# Shaping a minibinder against an archaeal RNA 2',3'-cyclic phosphodiesterase

Target sequence: MRLFIAIDCSSEKEYFRRLQRSLPPGGVRLADDFHITLKFLGEVMPLKAKKVEEMLRSVKFSPFSFSLSSVGFFPDGKNPRVVWVGVEPKQDIVGLQKRIEGSLRSLFEREKRFEPHVTLARIKGGKSIVMGEVAKAMIEKKMIGVSEFRLVKSTLTPKGPVYEPILSVSAQPG

Starting binder, 65 residues: MSKFDEFRRELERFIRENGPKDSSDLAEIREEADRLLRLQGIYDDLAEIGDDIYDEVLEKYGIRS

Here is the predicted structure of the unmutated complex.
């Protein structure tokens, strides 16, 4: 099964949809699920997935909040392939990501470079698409509270990926 | 340097050091690319960027049939 670990950002779904409307009408594939990926596990065999669940249940963290920041692009703004919204401050998100990495270090390699973001859209194959309005957008500092993280199953369908949370790990009471 | 630049650099380095000689070398290049992509977190919503870089690198070194 294809698995990843994420913070859910659906509390601001309407705001993300509003940002998406400022994207060019052609050549983009809009995200339907708004989250921060903390770690991608890839294809995981059922027995290993059980170990992952057990290890993740032991992760301890305190609740925290972050705000949406600016629009960004991967790999860069000249030839964008992914349009995303940044998050600030990063410290608690990075801290949680490191705890998860530590809990899974016997099963998965650590990511060398972790860049937290919320994906708005993907840009189809090699087309030069002008992102002018989105690149200039002033992002409202929407606050998102984090009281859990999720282990999510990703299934590819003809309509795109479908995400199913299979485990939620709650923060320690604050 | 971005994680995409690091992936490209390290894949090119692997190719220069191990050079393809037959079809089994192509499989080794794919395996190393997959390892580097996992290390850099270039998958899921970023997978197409990784695939494009992989194809560009192979084309640059004349490795595609």
């Amino acid at each position: 099964m294809r698995l990843f670990i994420a913070i859910d950002c659906s509390s601001e779904k309407e705001y993300f949809r509003r940002l998406q409307r400022s994207l060019p009408p052609g050549g983009v594939r809009l995200a339907d699920d708004f989250h921060i990926t903390l770690k991608f596990l890839g294809e995981v065999m059922p027995l290993k997935a059980k170990k992952v669940e057990e290890m993740l249940r032991s992760v301890k963290f305190s609740p925290f909040s972050f705000s949406l920041s600016s629009v960004g692009f991967f790999p860069d703004g000249k030839n964008p392939r992914v349009v995303w919204v940044g998050v600030e401050p990063k410290q608690d998100i990075v801290g949680l990501q490191k705890r998860i990495e530590g809990s899974l270090r016997s099963l998965f390699e650590r990511e060398k470079r972790f860049e937290p973001h919320v994906t708005l859209a993907r840009i189809k194959g090699g087309k030069s698409i002008v992102m002018g309005e989105v690149a200039k957008a002033m992002i409202e500092k929407k606050m998102i509270g984090v009281s859990e993280f999720r282990l999510v199953k990703s299934t590819l369908t003809p309509k795109g990926p479908v995400y199913e949370p299979i485990l939620s790990v709650s923060a320690q009471p604050g | 340097m971005s994680k995409f630049d690091e992936f490209r650099r390290e894949l090119e380095r692997f190719i220069r050091e191990n050079g393809p000689k037959d079809s089994s070398d192509l499989a080794e290049i794919r395996e190393e690319a997959d390892r580097l992509l996992r290390l850099q977190g270039i998958y899921d919503d970023l997978a197409e960027i990784g695939d494009d870089i992989y194809d560009e690198v192979l084309e640059k070194y004349g490795i595609r049939s």

The site on the phosphodiesterase combines strand residues, including Arg2, Phe40, Phe74, Arg81 and Arg122, with a loop around Lys112 and Arg113. The binder meets it with three helices and the loop after helix 2. All structures and binding effects here are inferred by computation, not observed. Each mutant is built on the baseline, the best design so far, which changes only when a mutant improves on it.

## Helices 1 and 2

The first mutant is E6Q+R38E+L39I. Binder Glu6 forms a salt bridge with target Arg113, Arg38 grazes target Glu111, and Leu39 packs against target Lys112, with a hydrogen bond between their backbones. The combination is predicted to be highly detrimental to binding. No reliable pose emerges; losing a salt bridge and placing an acid near target Glu111 may both contribute.

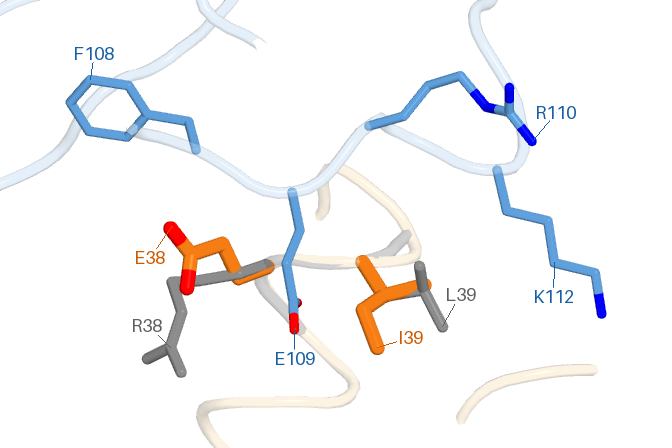
L39I and R38E overlaid on the earlier pose near target Phe108, Glu109, Arg110 and Lys112, with old side chains gray, new ones orange and target residues blue. Here and below, any dashes link polar atoms that lie close in one sampled model; only those that persist from model to model count as bonds in the text.

F4M replaces the helix 1 ring that rests on target Phe74 and Pro75. Judged against the baseline, it confers diminished predicted binding. The pose becomes uncertain, suggesting that flexible methionine substitutes poorly for a flat aromatic face.

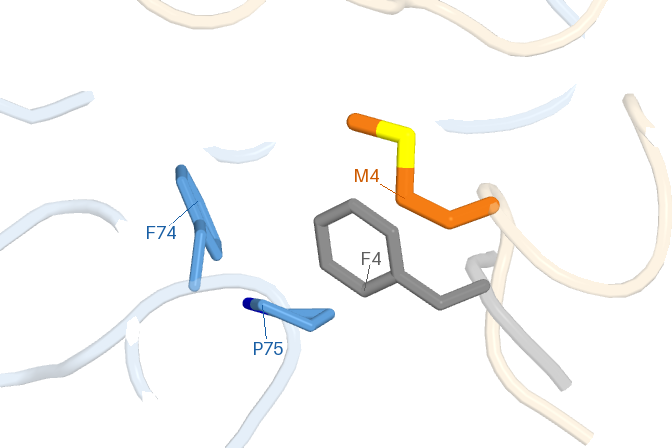
F4M beside target Phe74 and Pro75.

## The central loop and its neighbors

In D25H+Y43D+L46M, binder Asp25 has no steady contact, Tyr43 packs on target Phe40 and hydrogen-bonds to target Glu111, and Leu46 lies against target Phe74 and Val82. Once these mutations are made, the modelled interaction is strengthened, and this becomes the baseline. Asp43 keeps target Phe40 and hydrogen-bonds to target Thr37, Met46 keeps target Phe74, and His25 makes no steady contact. Binder Arg35, Asp44 and Asp45 gain polar contacts with target Glu109, Ser154 and Arg122, respectively. The loop may seat better, though no single mutation can be credited.

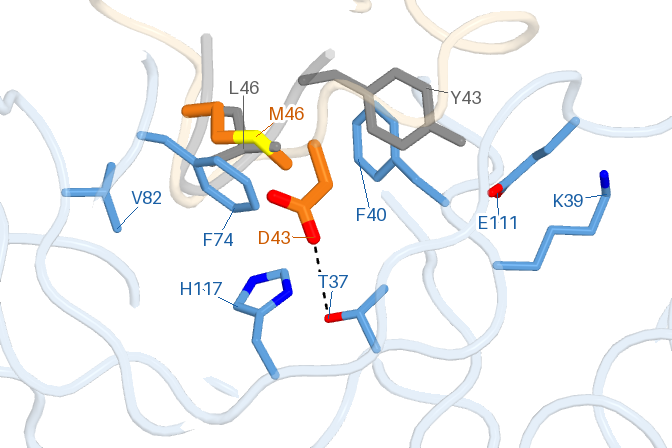
Y43D and L46M among target Thr37, Phe40, Phe74, Val82 and Glu111.

L39F+Q40M+D45S alters binder Leu39, against target Lys112; Gln40, which brushes target Lys112 and Arg113; and Asp45, hydrogen-bonded to target Thr119 and Arg122. It appears highly detrimental to predicted binding. Phe39 and Ser45 retain target Lys112 and Thr119, but the pose shifts, losing the Arg122 bond and binder Asp44's salt bridge to target Arg2. Removing an acid from this basic neighborhood may be partly responsible.

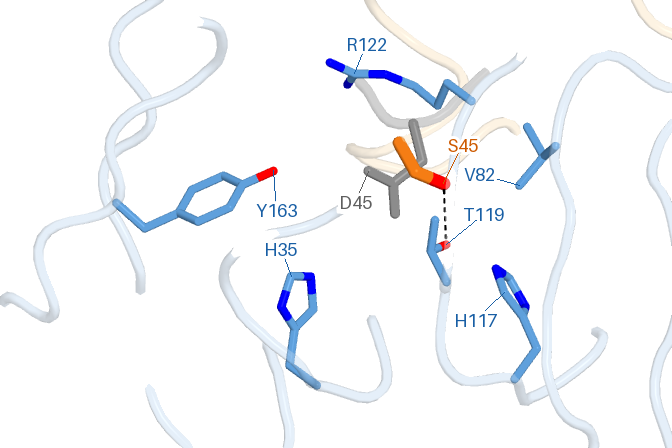
D45S near target His117, Thr119 and Arg122.

D43K+E48I changes binder Asp43, which contacts target Thr37 and Phe40, and Glu48, paired with target Arg81. Relative to the baseline, it confers greatly diminished computed binding. No dependable pose is found, perhaps because trading two acids for a base and a hydrophobe suits an arginine-rich site poorly.

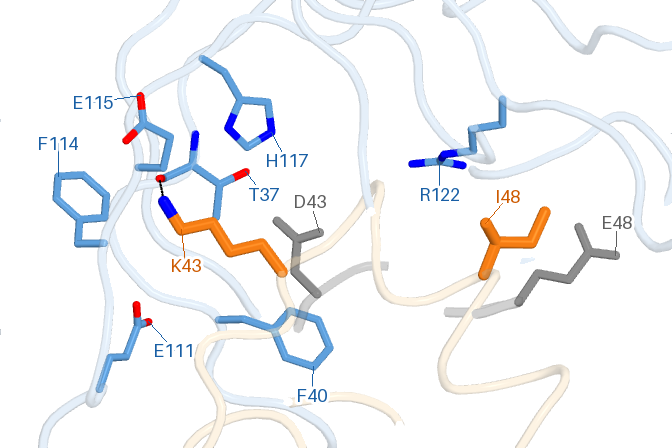
D43K and E48I with target Thr37, Phe40, Glu111 and Arg122.

K3N shortens binder Lys3, now salt-bridged to target Glu115. With this mutation, the predicted interaction is undermined. Asn3 only grazes target Arg113, and the pose shifts, pulling binder Asp43 from target Thr37 and Phe40. Lysine's reach and charge probably help position helix 1.

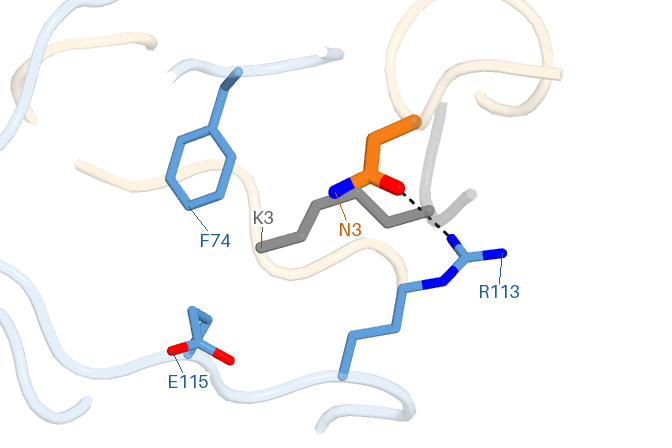
K3N near target Phe74, Arg113 and Glu115.

R35Q+E48T replaces binder Arg35 and Glu48, which form salt bridges with target Glu109 and Arg81. The pair appears very harmful to modelled binding. Gln35 still packs on target Glu109, Thr48 brushes target Arg122, and helix 1 loses its salt bridges. The charge pairs may help orient the binder, but their effects cannot be separated here.

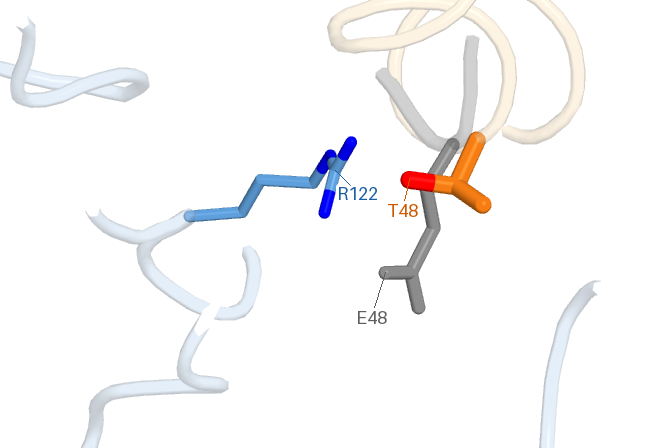
E48T near target Arg122, with the old binder overlaid on the new pose.

D44W puts an indole in place of binder Asp44, which pairs with target Arg2, packs on Phe40 and hydrogen-bonds to Ser154 and Arg122. Against the baseline, it confers weaker predicted binding. Trp44 packs on target Arg2, Phe40 and Gly42 but makes none of those polar bonds. Added surface apparently cannot compensate for a well-placed carboxylate.

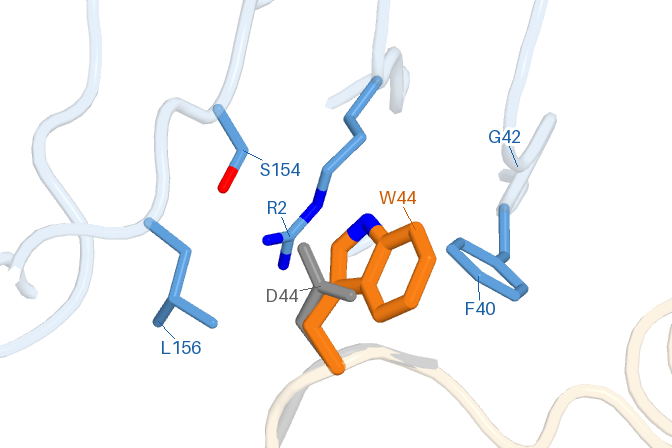
D44W among target Arg2, Phe40, Gly42 and Ser154.

## The helices around the loop

In S2D+D52L, binder Ser2 lightly touches target Arg113, and Asp52 forms a salt bridge with target Arg81. Once both are replaced, the computed interaction is severely undermined. Asp2 lies on target Pro75, Leu52 has no steady partner, and binder Glu48 and Ile49 lose target Arg81 and Phe74. Helix 3 seems to have lost its anchorage, though either mutation could be responsible.

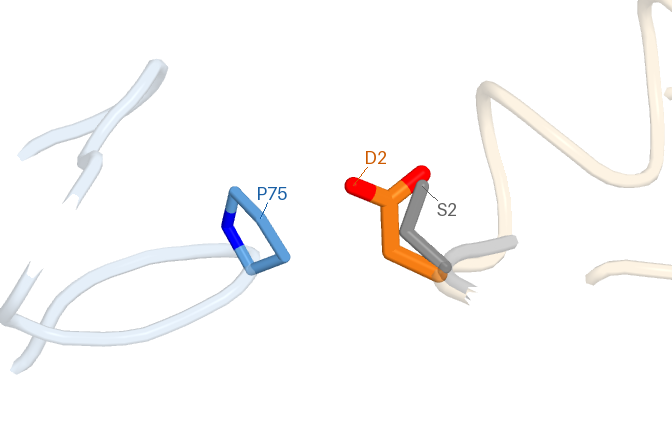
S2D beside target Pro75, with the old binder overlaid on the new pose.

Q40R changes binder Gln40, at the fringe of target Lys112 and Arg113. It is predicted to be detrimental to binding. Arg40 merely skims target Arg113, while binder Met1, Lys3 and Glu6 lose polar contacts. Repulsion from the two basic target residues is a plausible cause.

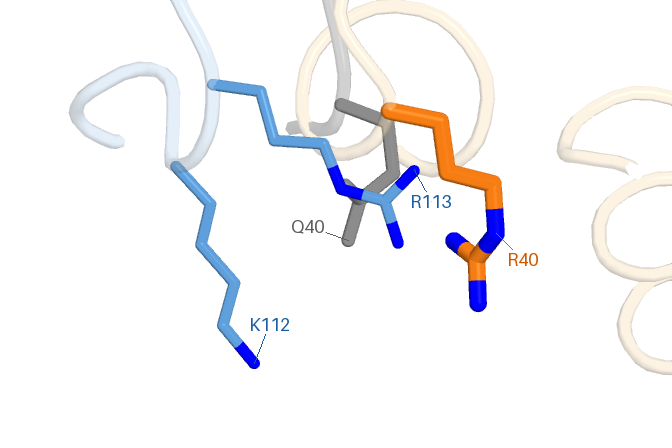
Q40R beside target Lys112 and Arg113.

L37T replaces a helix 2 leucine with no steady target contact. Judged against the baseline, it confers greatly improved predicted binding and is carried forward. Thr37 just reaches target Phe40 and binder Arg38 gains packing on target Phe108, while binder Asp44 and Asp45 lose contact with target Phe40 and bonding to Arg122, respectively. These modest changes do not explain so large a gain.

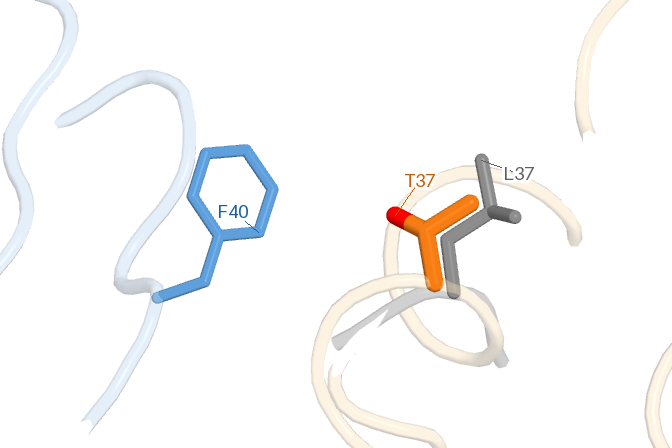
L37T near target Phe40.

Q40Y+D43S+M46E alters binder Gln40, which skims target residues 111 to 113; Asp43, on target Thr37 and Phe40; and Met46, on target Phe74. With these mutations, the modelled interaction is badly undermined. Tyr40 packs on target Lys112, but Ser43 and Glu46 make only glancing contacts, and binder Ile49 leaves target Phe74. Serine may be too short, and glutamate ill suited to a hydrophobic patch.

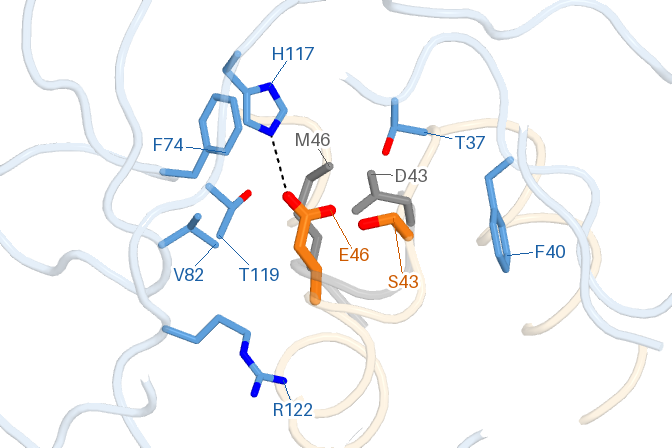
M46E and D43S near target Thr37, Phe40, Phe74 and Val82.

Q40Y+E48A combines the same change at lightly engaged Gln40 with replacement of binder Glu48, a partner of target Arg81. It appears beneficial to predicted binding and becomes the baseline. Tyr40 packs on target Lys112 and Arg113, Ala48 only brushes target Arg81, and binder Asp45 gains a salt bridge with target Arg122. An aromatic ring can lie favorably along basic side chains, although neither mutation is isolated. The Glu48 bridge is dispensable here, and suspicion in the preceding mutant shifts toward D43S and M46E.

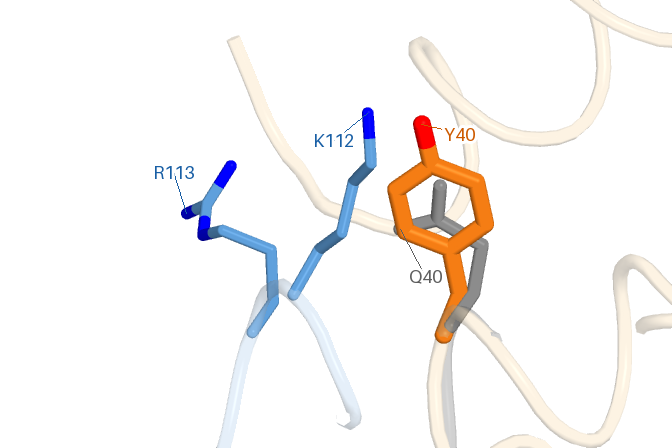
Q40Y beside target Lys112 and Arg113.

## Charged and hydrophobic contacts across the interface

D52E lengthens the helix 3 acid paired with target Arg81. It confers essentially no change in computed binding, so the baseline keeps Asp52. Glu52 makes the same salt bridge, suggesting that the flexible arginine accommodates either length.

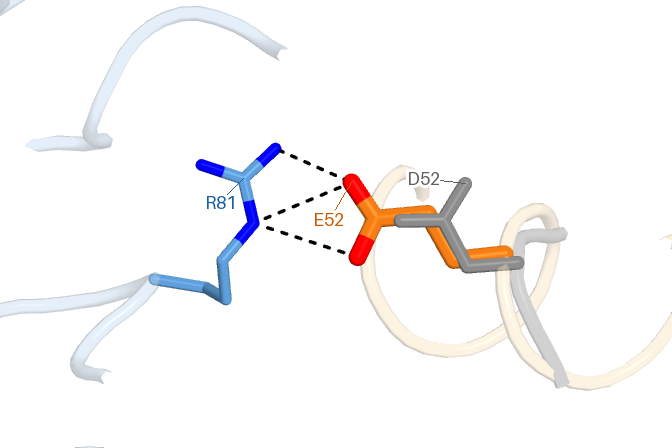
D52E beside target Arg81.

M1L+R35S+D44E changes binder Met1, whose backbone bonds to target Arg113; Arg35, paired with target Glu109; and Asp44, which contacts target Arg2, Phe40, Ser154, Leu156 and Pro161. Once they are made, the predicted interaction is weakened. Leu1 keeps its bond, but Ser35 loses its partner. Glu44 retains target Arg2 and Ser154 without the other packing, and binder Asp45 loses its bonds to target Arg122 and Tyr163. The lost charge pair and a crowded loop are both possible causes.

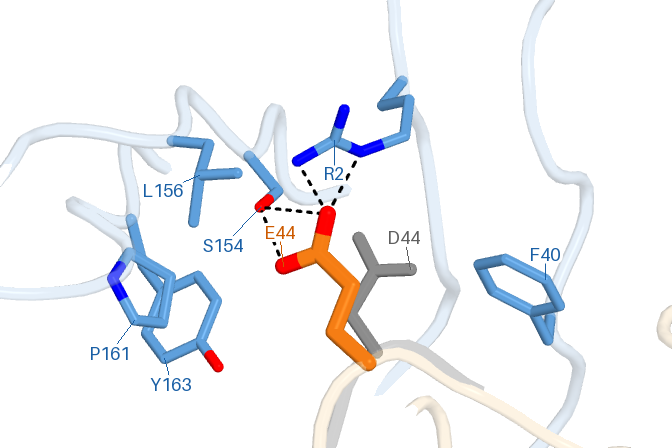
D44E among target Arg2, Phe40, Ser154, Leu156 and Pro161.

M46R replaces the binder methionine resting on target Phe74. It is predicted to be highly detrimental to binding. No credible pose remains. Together with the Glu46 mutant, this suggests that the position tolerates neither charge.

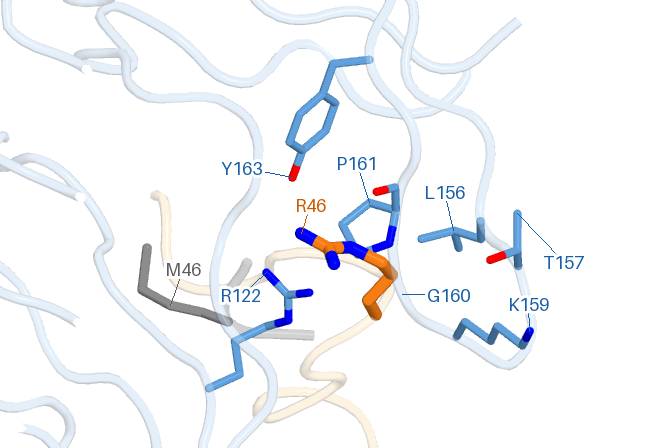
M46R overlaid on the earlier pose, with target Arg122, Leu156, Pro161 and Tyr163.

In E6R+L39F+I42F, binder Glu6 pairs with target Arg113, Leu39 contacts target Glu109 and Lys112, and Ile42 grazes target Phe40. Compared with the baseline, the mutant confers much poorer modelled binding. It adopts a different pose, where Arg6 and Phe39 lack steady contacts and Phe42 only grazes target Phe40. Charge reversal opposite target Arg113 may contribute, as may the added bulk.

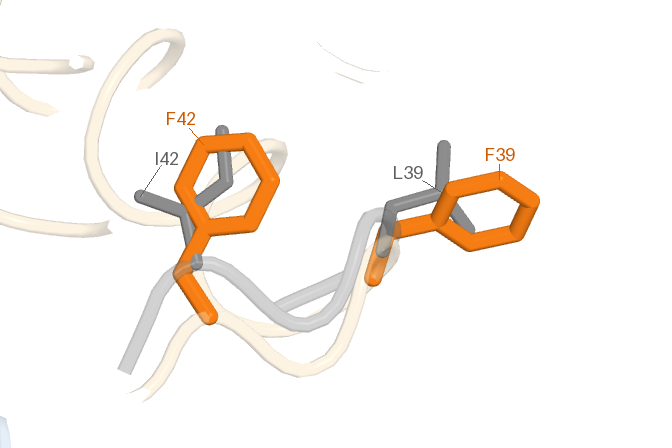
L39F and I42F, with the old binder overlaid on the new pose.

E6D+L39F+I42N revisits those binder residues, facing target Arg113, Lys112 and Phe40, respectively. With these mutations, the predicted interaction is sharply undermined. No trustworthy pose is obtained, although position 6 stays acidic. Every mutant containing L39F fares much worse, which casts suspicion on it, but it is never tested alone.

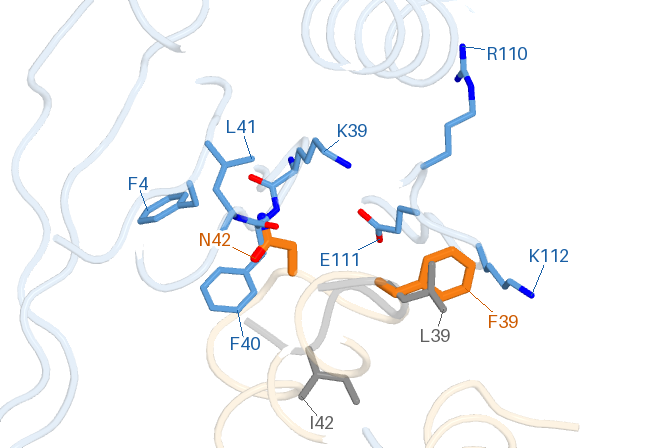
L39F and I42N overlaid on the earlier pose near target Phe40, Leu41, Glu111 and Lys112.

## What the target favors

The best design carries D25H+L37T+Q40Y+Y43D+L46M+E48A. Its interface is confidently modelled, and it is predicted to bind far better than the start.

Final binder: MSKFDEFRRELERFIRENGPKDSSHLAEIREEADRLTRLYGIDDDMAAIGDDIYDEVLEKYGIRS

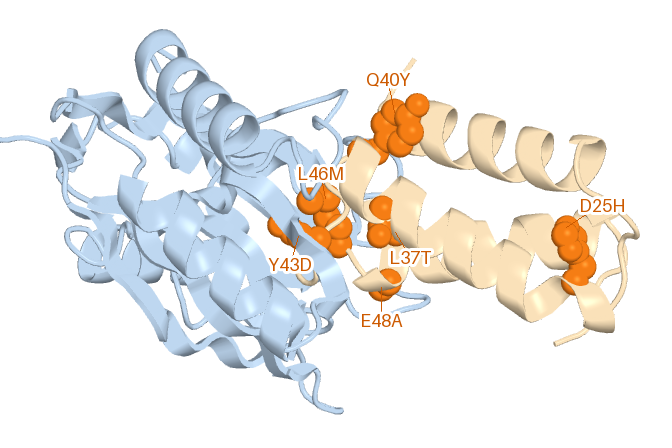
The final complex, with the target pale blue, the binder pale orange and side chains that differ from the start as orange spheres.

The predictions favor an acidic binder loop: Asp43 at target Thr37, Asp44 at target Arg2 and Ser154, and Asp45 at target Thr119, Arg122 and Tyr163. Target Phe74 suits hydrophobic partners, namely binder Phe4, Met46 and Ile49. Target Arg81 accepts either acid at binder position 52, while position 48 can be alanine.

Along the target loop, the favored design places Arg35 against target Glu109, Leu39 and Tyr40 against target Lys112, and Lys3 and Glu6 against target Arg113. Threonine is strongly preferred to leucine at binder position 37, for reasons the contacts leave open.

Single mutations argue against asparagine at binder position 3, methionine at 4, arginine at 40 or 46, and tryptophan at 44. Combined mutations suggest, less firmly, keeping Glu6 and Leu39 and avoiding the loss of the loop's acids.